# Side chains at the interface of a minibinder and a parrot glutaredoxin-like protein

Target, Glutaredoxin-1-like from Psittaciformes: MPDQLVENKIRCDKVTLFIERGCHYCRNAEEMLKKYNFVPGSLEVVDITQRKDVQDYLQQRTGQRTLPVVFIGRCCIGGLSDLQNVDCKLPRILQQIGALR

Starting minibinder, 71 residues: SKDAIVAGAAEMAKGMKVDEQFDFMDALMELITDPELREMVRHALIRAIIEKSKAVMRAAKATGTKPPENN

The site on the target combined strand residues I72, C75 and I77, loop residues C12 and R74, and a helical surface running from D82 to I97. Binder helix 2 faced the target's K89, R92, I93 and Q96, while binder helix 3 lay across both the strands and the helical surface.

All structures and outcomes here were computed, not measured in an experiment. Each mutant was made from, and compared with, the best design up to that point, called the reference.

## Helix 3 and the acidic face of helix 2

After I50Y, the predicted interface was far less stable. Binder I50 had nestled against the target's I72, C75 and I77, whereas the tyrosine mutant could not be placed on the target with any confidence. Its contacts are therefore unknown, but a reasonable inference is that this nonpolar patch had no room for a large ring with a hydroxyl on it.

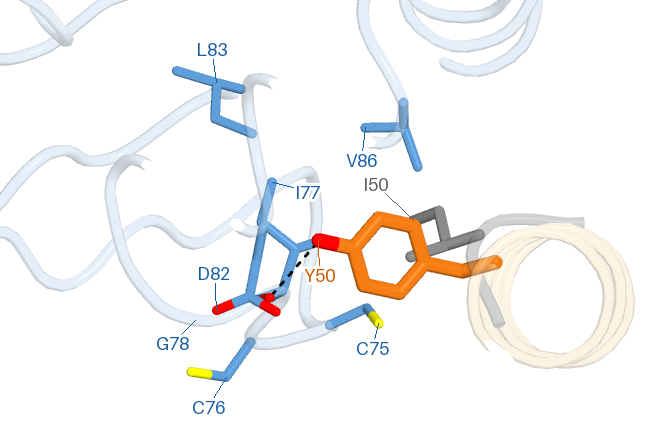
I50Y, with the old side chain in gray, the new one in orange, and target residues including C75, I77, D82 and V86 in blue. Dashes in these pictures mark polar contacts in a single prediction; only those that persist from model to model count as bonds in the text.

The modelled complex bearing I46V was likely no tighter or looser than the reference. Isoleucine had touched both I93 and I97 on the target, and the shorter valine kept only I97. Elsewhere, the backbone of binder N71 picked up a hydrogen bond to target K89. The position seemed to tolerate losing one carbon, but the mutation was not kept.

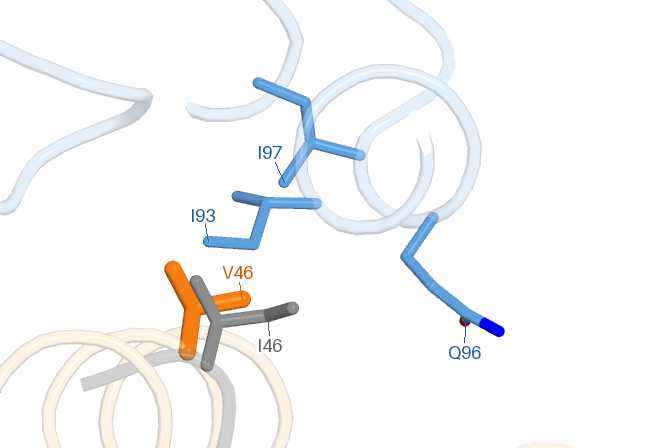
I46V beside target I93, Q96 and I97.

For R58Y, binding was expected to fall. Binder R58 had only grazed target N85, and the tyrosine found no lasting partner, so the contacts explain little. Losing a positive charge in the neighborhood of the target's acidic D82 is one possible cause.

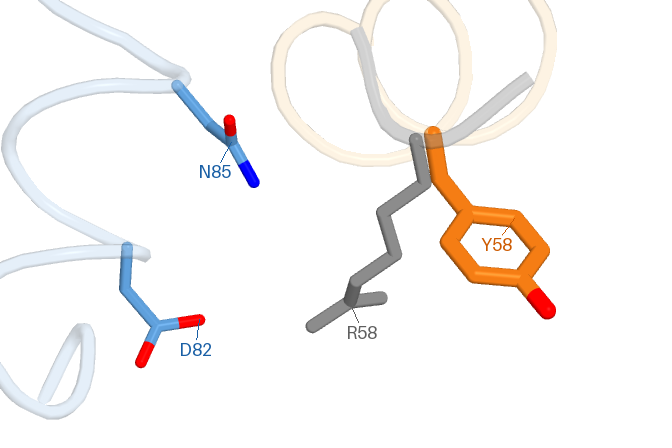
R58Y with target D82 and N85.

The D23E variant was predicted to bind about as well as the reference. Binder D23 had formed a salt bridge with target R92, while the longer glutamate kept the charge without settling on any target residue. That particular bridge appeared dispensable.

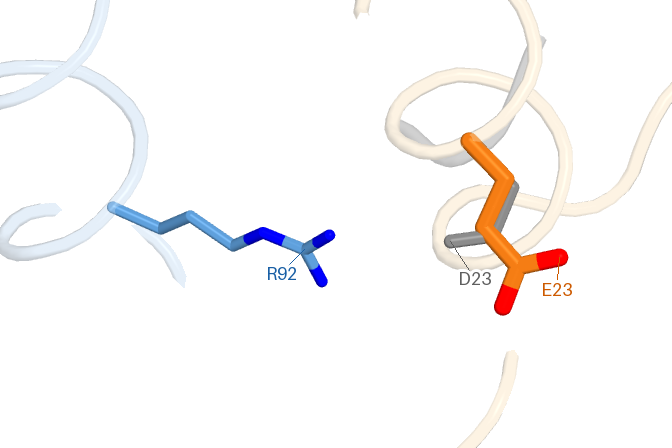
D23E with target R92.

K54V left the computed interface much less stable. The binder's lysine had done three jobs: it hydrogen-bonded to the backbone of target I77, formed a salt bridge with target D82, and lay against D82 and V86. Valine only brushed the target's D82, N85 and V86, and a new contact between binder H43 and target C12 did not make up the loss. The position probably needed both lysine's reach and its charged tip. The starting design remained the reference.

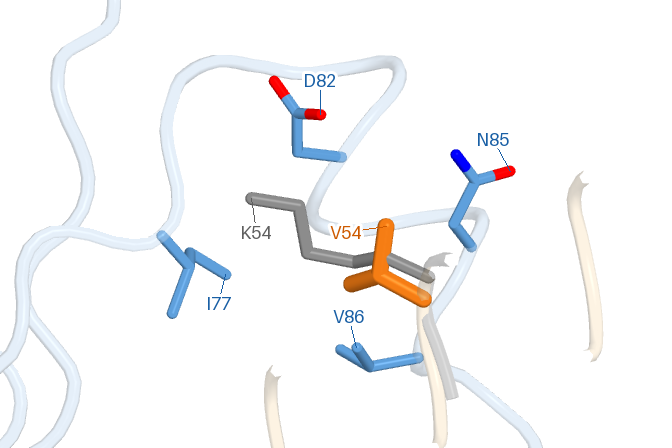
K54V among target I77, D82, N85 and V86.

## The contact with target Q96 and the binder's tail

With M25L, the modelled complex was likely tighter, and this mutant became the reference. Both side chains rested against target Q96, and binder I46 now reached Q96 as well. Leucine is less flexible than methionine and sits well in helices, so it may have steadied the packing around this glutamine.

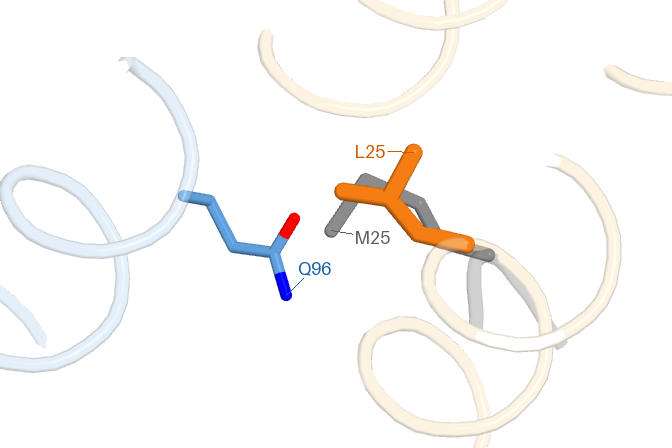
M25L next to target Q96.

For N70D, binding was expected to hold. Neither asparagine nor aspartate made a persistent target contact from this loop at the binder's C-terminal end, consistent with the added charge mattering little. The mutation was not carried forward.

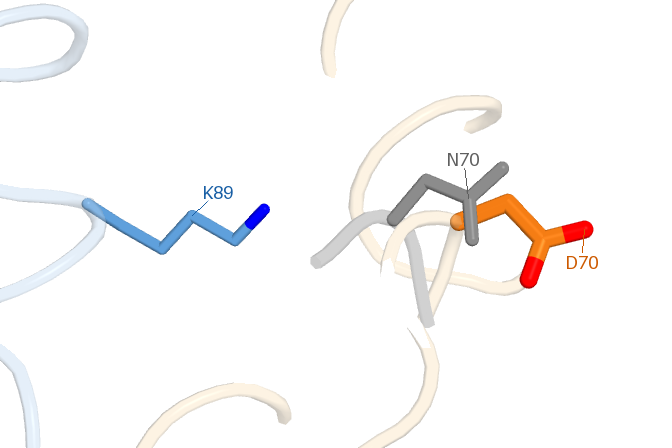
N70D with target K89.

## The target's loop residues and the helical surface around I93

The H43E variant was predicted to bind better, so H43E joined M25L in the reference. Histidine and glutamate both lay against target R74. With the partner unchanged, the likely explanation is electrostatic: a carboxylate complements arginine better than a mostly neutral histidine does.

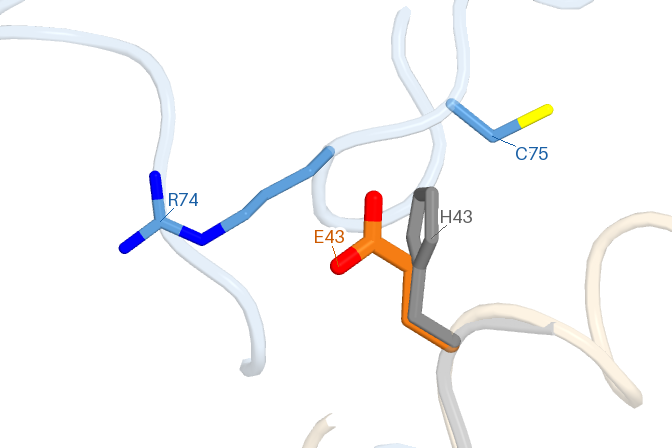
H43E beside target R74 and C75.

After E39R, the modelled interface was plausibly as stable as before. Binder E39 had made only glancing contact with the target's C12 and R74, and arginine settled against C12. Closer packing may have offset a less suitable charge near R74, or charge may have counted for little here. The reference kept E39.

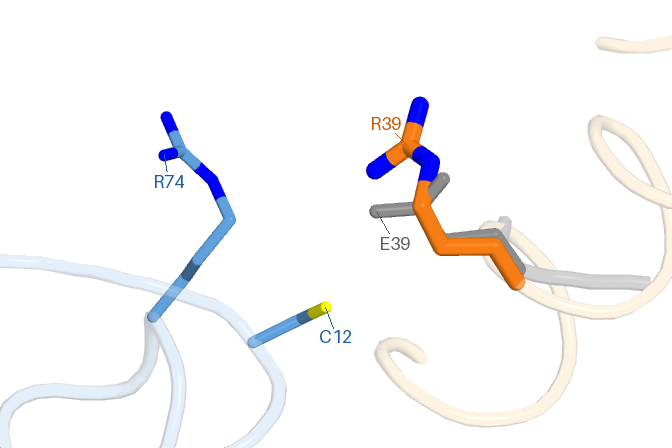
E39R with target C12 and R74.

The complex bearing F22M was predicted to be looser. The binder's phenylalanine had spanned the target's R92, I93 and Q96, while methionine shifted to K89, R92 and I93. Binder D23 and D26 gained salt bridges to target R92, but binder D19 lost its own, and binder K54 came away from target V86. The broad, rigid ring seemed to provide support that a flexible chain and rearranged ion pairs could not replace.

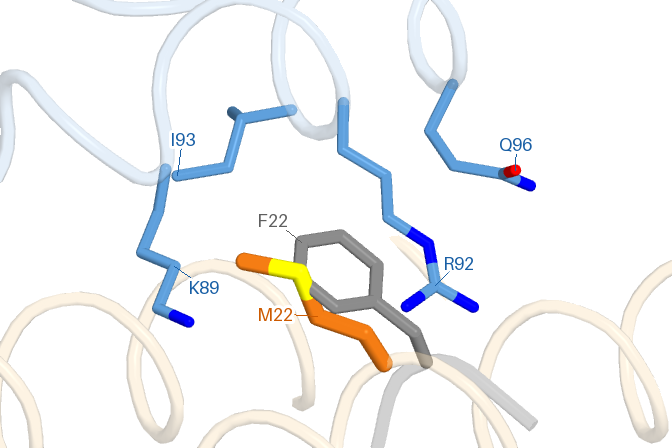
F22M against target K89, R92, I93 and Q96.

For E39Y, the prediction was a drop in binding. Where glutamate had only skimmed the target's C12 and R74, tyrosine leaned on both and hydrogen-bonded to R74. These contacts do not explain the loss, and removal of the negative charge is an insufficient answer, since arginine had been tolerated. A fuller set of contacts did not guarantee a better design.

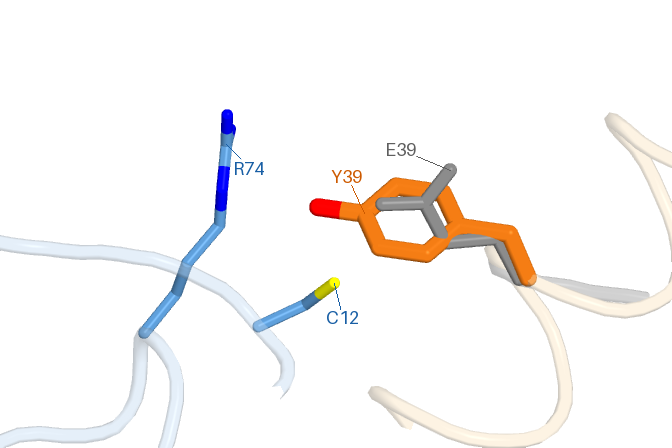
E39Y with target C12 and R74.

## Toward the two ends of helix 3

The M57G variant bound about as well in the model. Methionine had rested on target N85, which glycine hardly reached. Meanwhile binder D23 gained a salt bridge to target R92, and binder I50 and S53 gained contacts with target I93 and K89, respectively. Those adjustments may have compensated, or the methionine may have contributed little. M57 stayed in the reference.

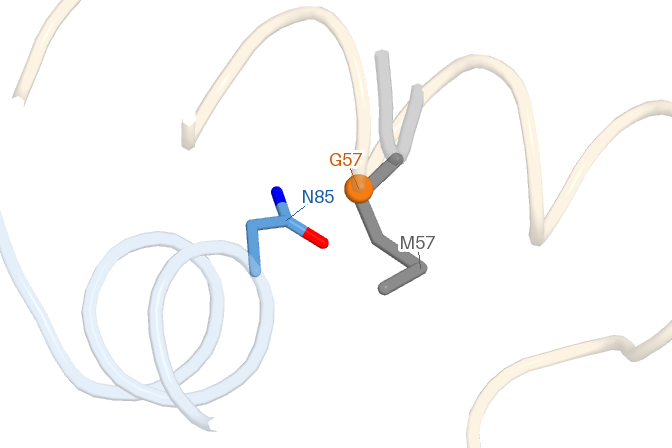
M57G beside target N85.

R42E made the predicted interface less stable. Binder R42 had hydrogen-bonded to target Q96 in the starting design, though in this reference it only grazed that residue. Glutamate made similarly faint contact with target Q96 and I97, so the contacts give no clear cause. A carboxylate may have been a poor neighbor for the backbone carbonyls near the end of the target's helix.

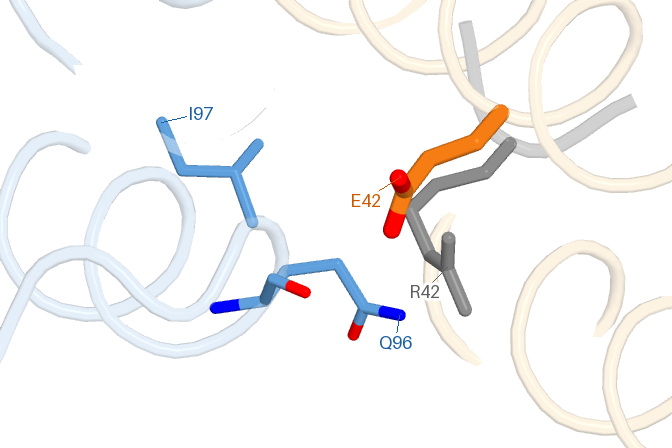
R42E near target Q96 and I97.

With R58F, the modelled complex was likely looser. In this reference, binder R58 formed a salt bridge with target D82, whereas phenylalanine had no consistent contact with the target. Tyrosine had also fared worse here, which suggests that a long, positive side chain suited the position better than an aromatic one.

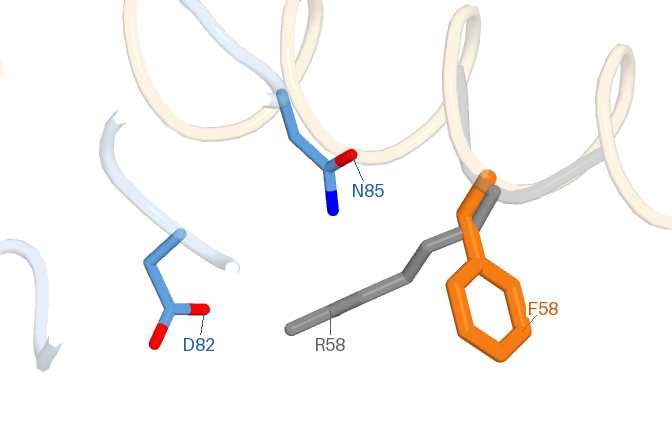
R58F with target D82 and N85.

## Helix 2 opposite target K89 and R92

For F22I, binding was expected to weaken. Of phenylalanine's target partners, R92, I93 and Q96, isoleucine retained only R92. As with F22M, binder K54 lost contact with target V86, and a new salt bridge from binder D23 to target R92 did not rescue the mutant. Hydrophobicity alone was apparently not enough, and the ring's size and shape probably mattered.

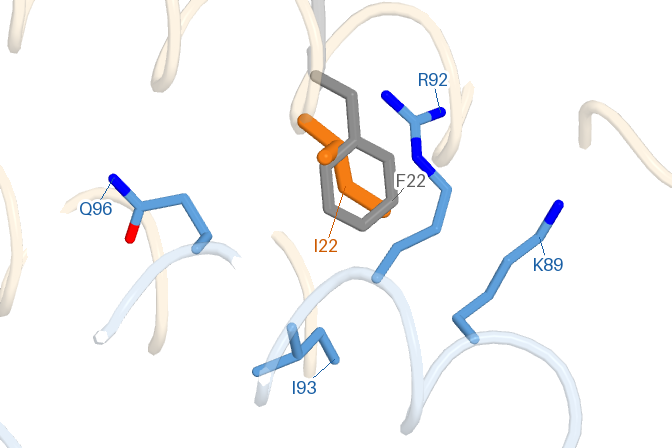
F22I against target K89, R92, I93 and Q96.

The D19I variant was predicted to bind about as well as the reference and was not kept. Binder D19 had formed salt bridges with the target's K89 and R92, and isoleucine had no stable target contact. However, binder D23 and D26 both paired with R92, and the backbone of binder N71 hydrogen-bonded to K89. These substitute partners may have covered the loss.

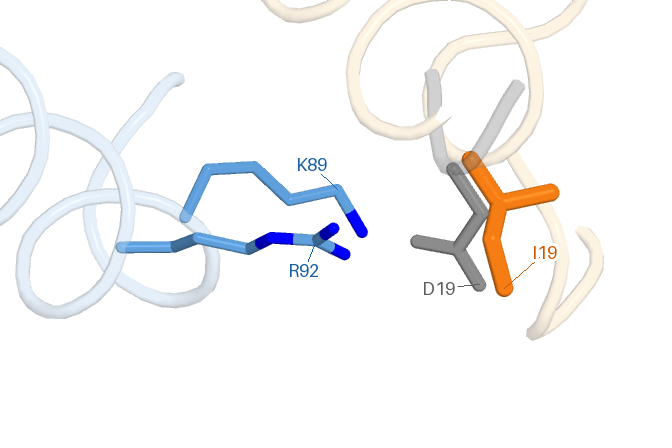
D19I with target K89 and R92.

After D19N, the computed interface was plausibly more stable, and this mutant became the reference. Aspartate's salt bridges to target K89 and R92 gave way to light contact with both, while the backbone of binder N71 gained a hydrogen bond to K89. That bond had also appeared with I46V and D19I without a benefit, so it cannot explain the gain alone. A small, neutral, polar side chain may simply have suited this spot, but the contacts leave the reason open.

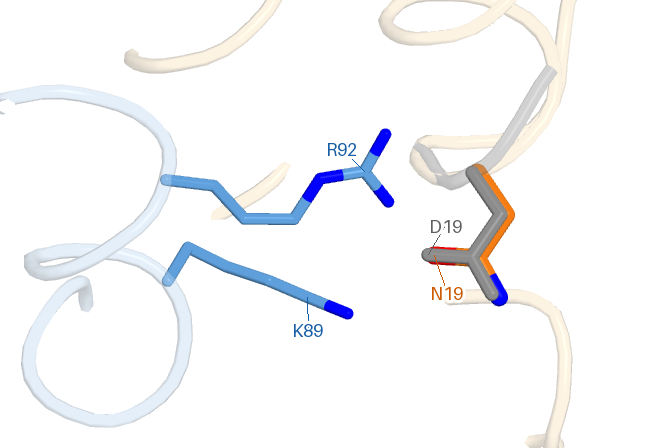
D19N with target K89 and R92.

## The interface as a whole

The best design carried D19N+M25L+H43E. It had a confidently modelled interface and was predicted to bind far better than the starting design.

Its sequence: SKDAIVAGAAEMAKGMKVNEQFDFLDALMELITDPELREMVREALIRAIIEKSKAVMRAAKATGTKPPENN

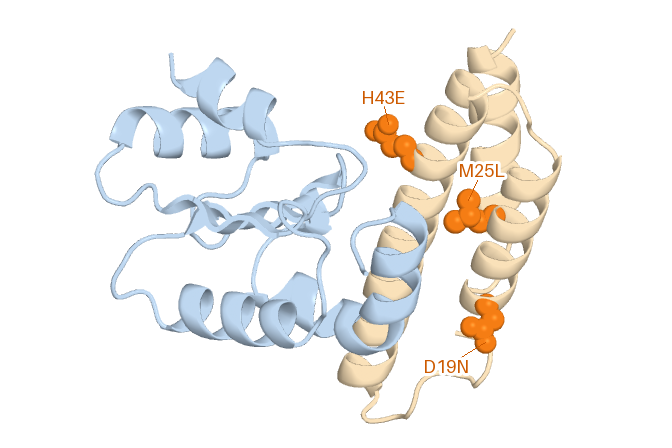
The whole final complex, with the target in pale blue, the binder in pale orange, and the side chains changed by D19N+M25L+H43E as orange spheres.

The predictions favored a binder anchored by I50 and K54 on helix 3 and F22 on helix 2. That meant a compact aliphatic side chain on the target's I72, C75 and I77, a long positive one reaching target D82 and the I77 backbone, and an aromatic ring over target R92 and I93. Tyrosine at binder position 50 and valine at 54 were the costliest changes, and neither methionine nor isoleucine could stand in for F22.

Around those anchors, the predictions preferred leucine at binder position 25 against target Q96, asparagine at 19, and glutamate at 43, which formed a salt bridge with target R74 in the best design. Binder positions 23, 46, 57 and 70 each tolerated the one substitution tried. At the edges of the site, the predictions favored keeping the binder's R42 and R58, and avoiding glutamate at 42, tyrosine at 39 and aromatic rings at 58.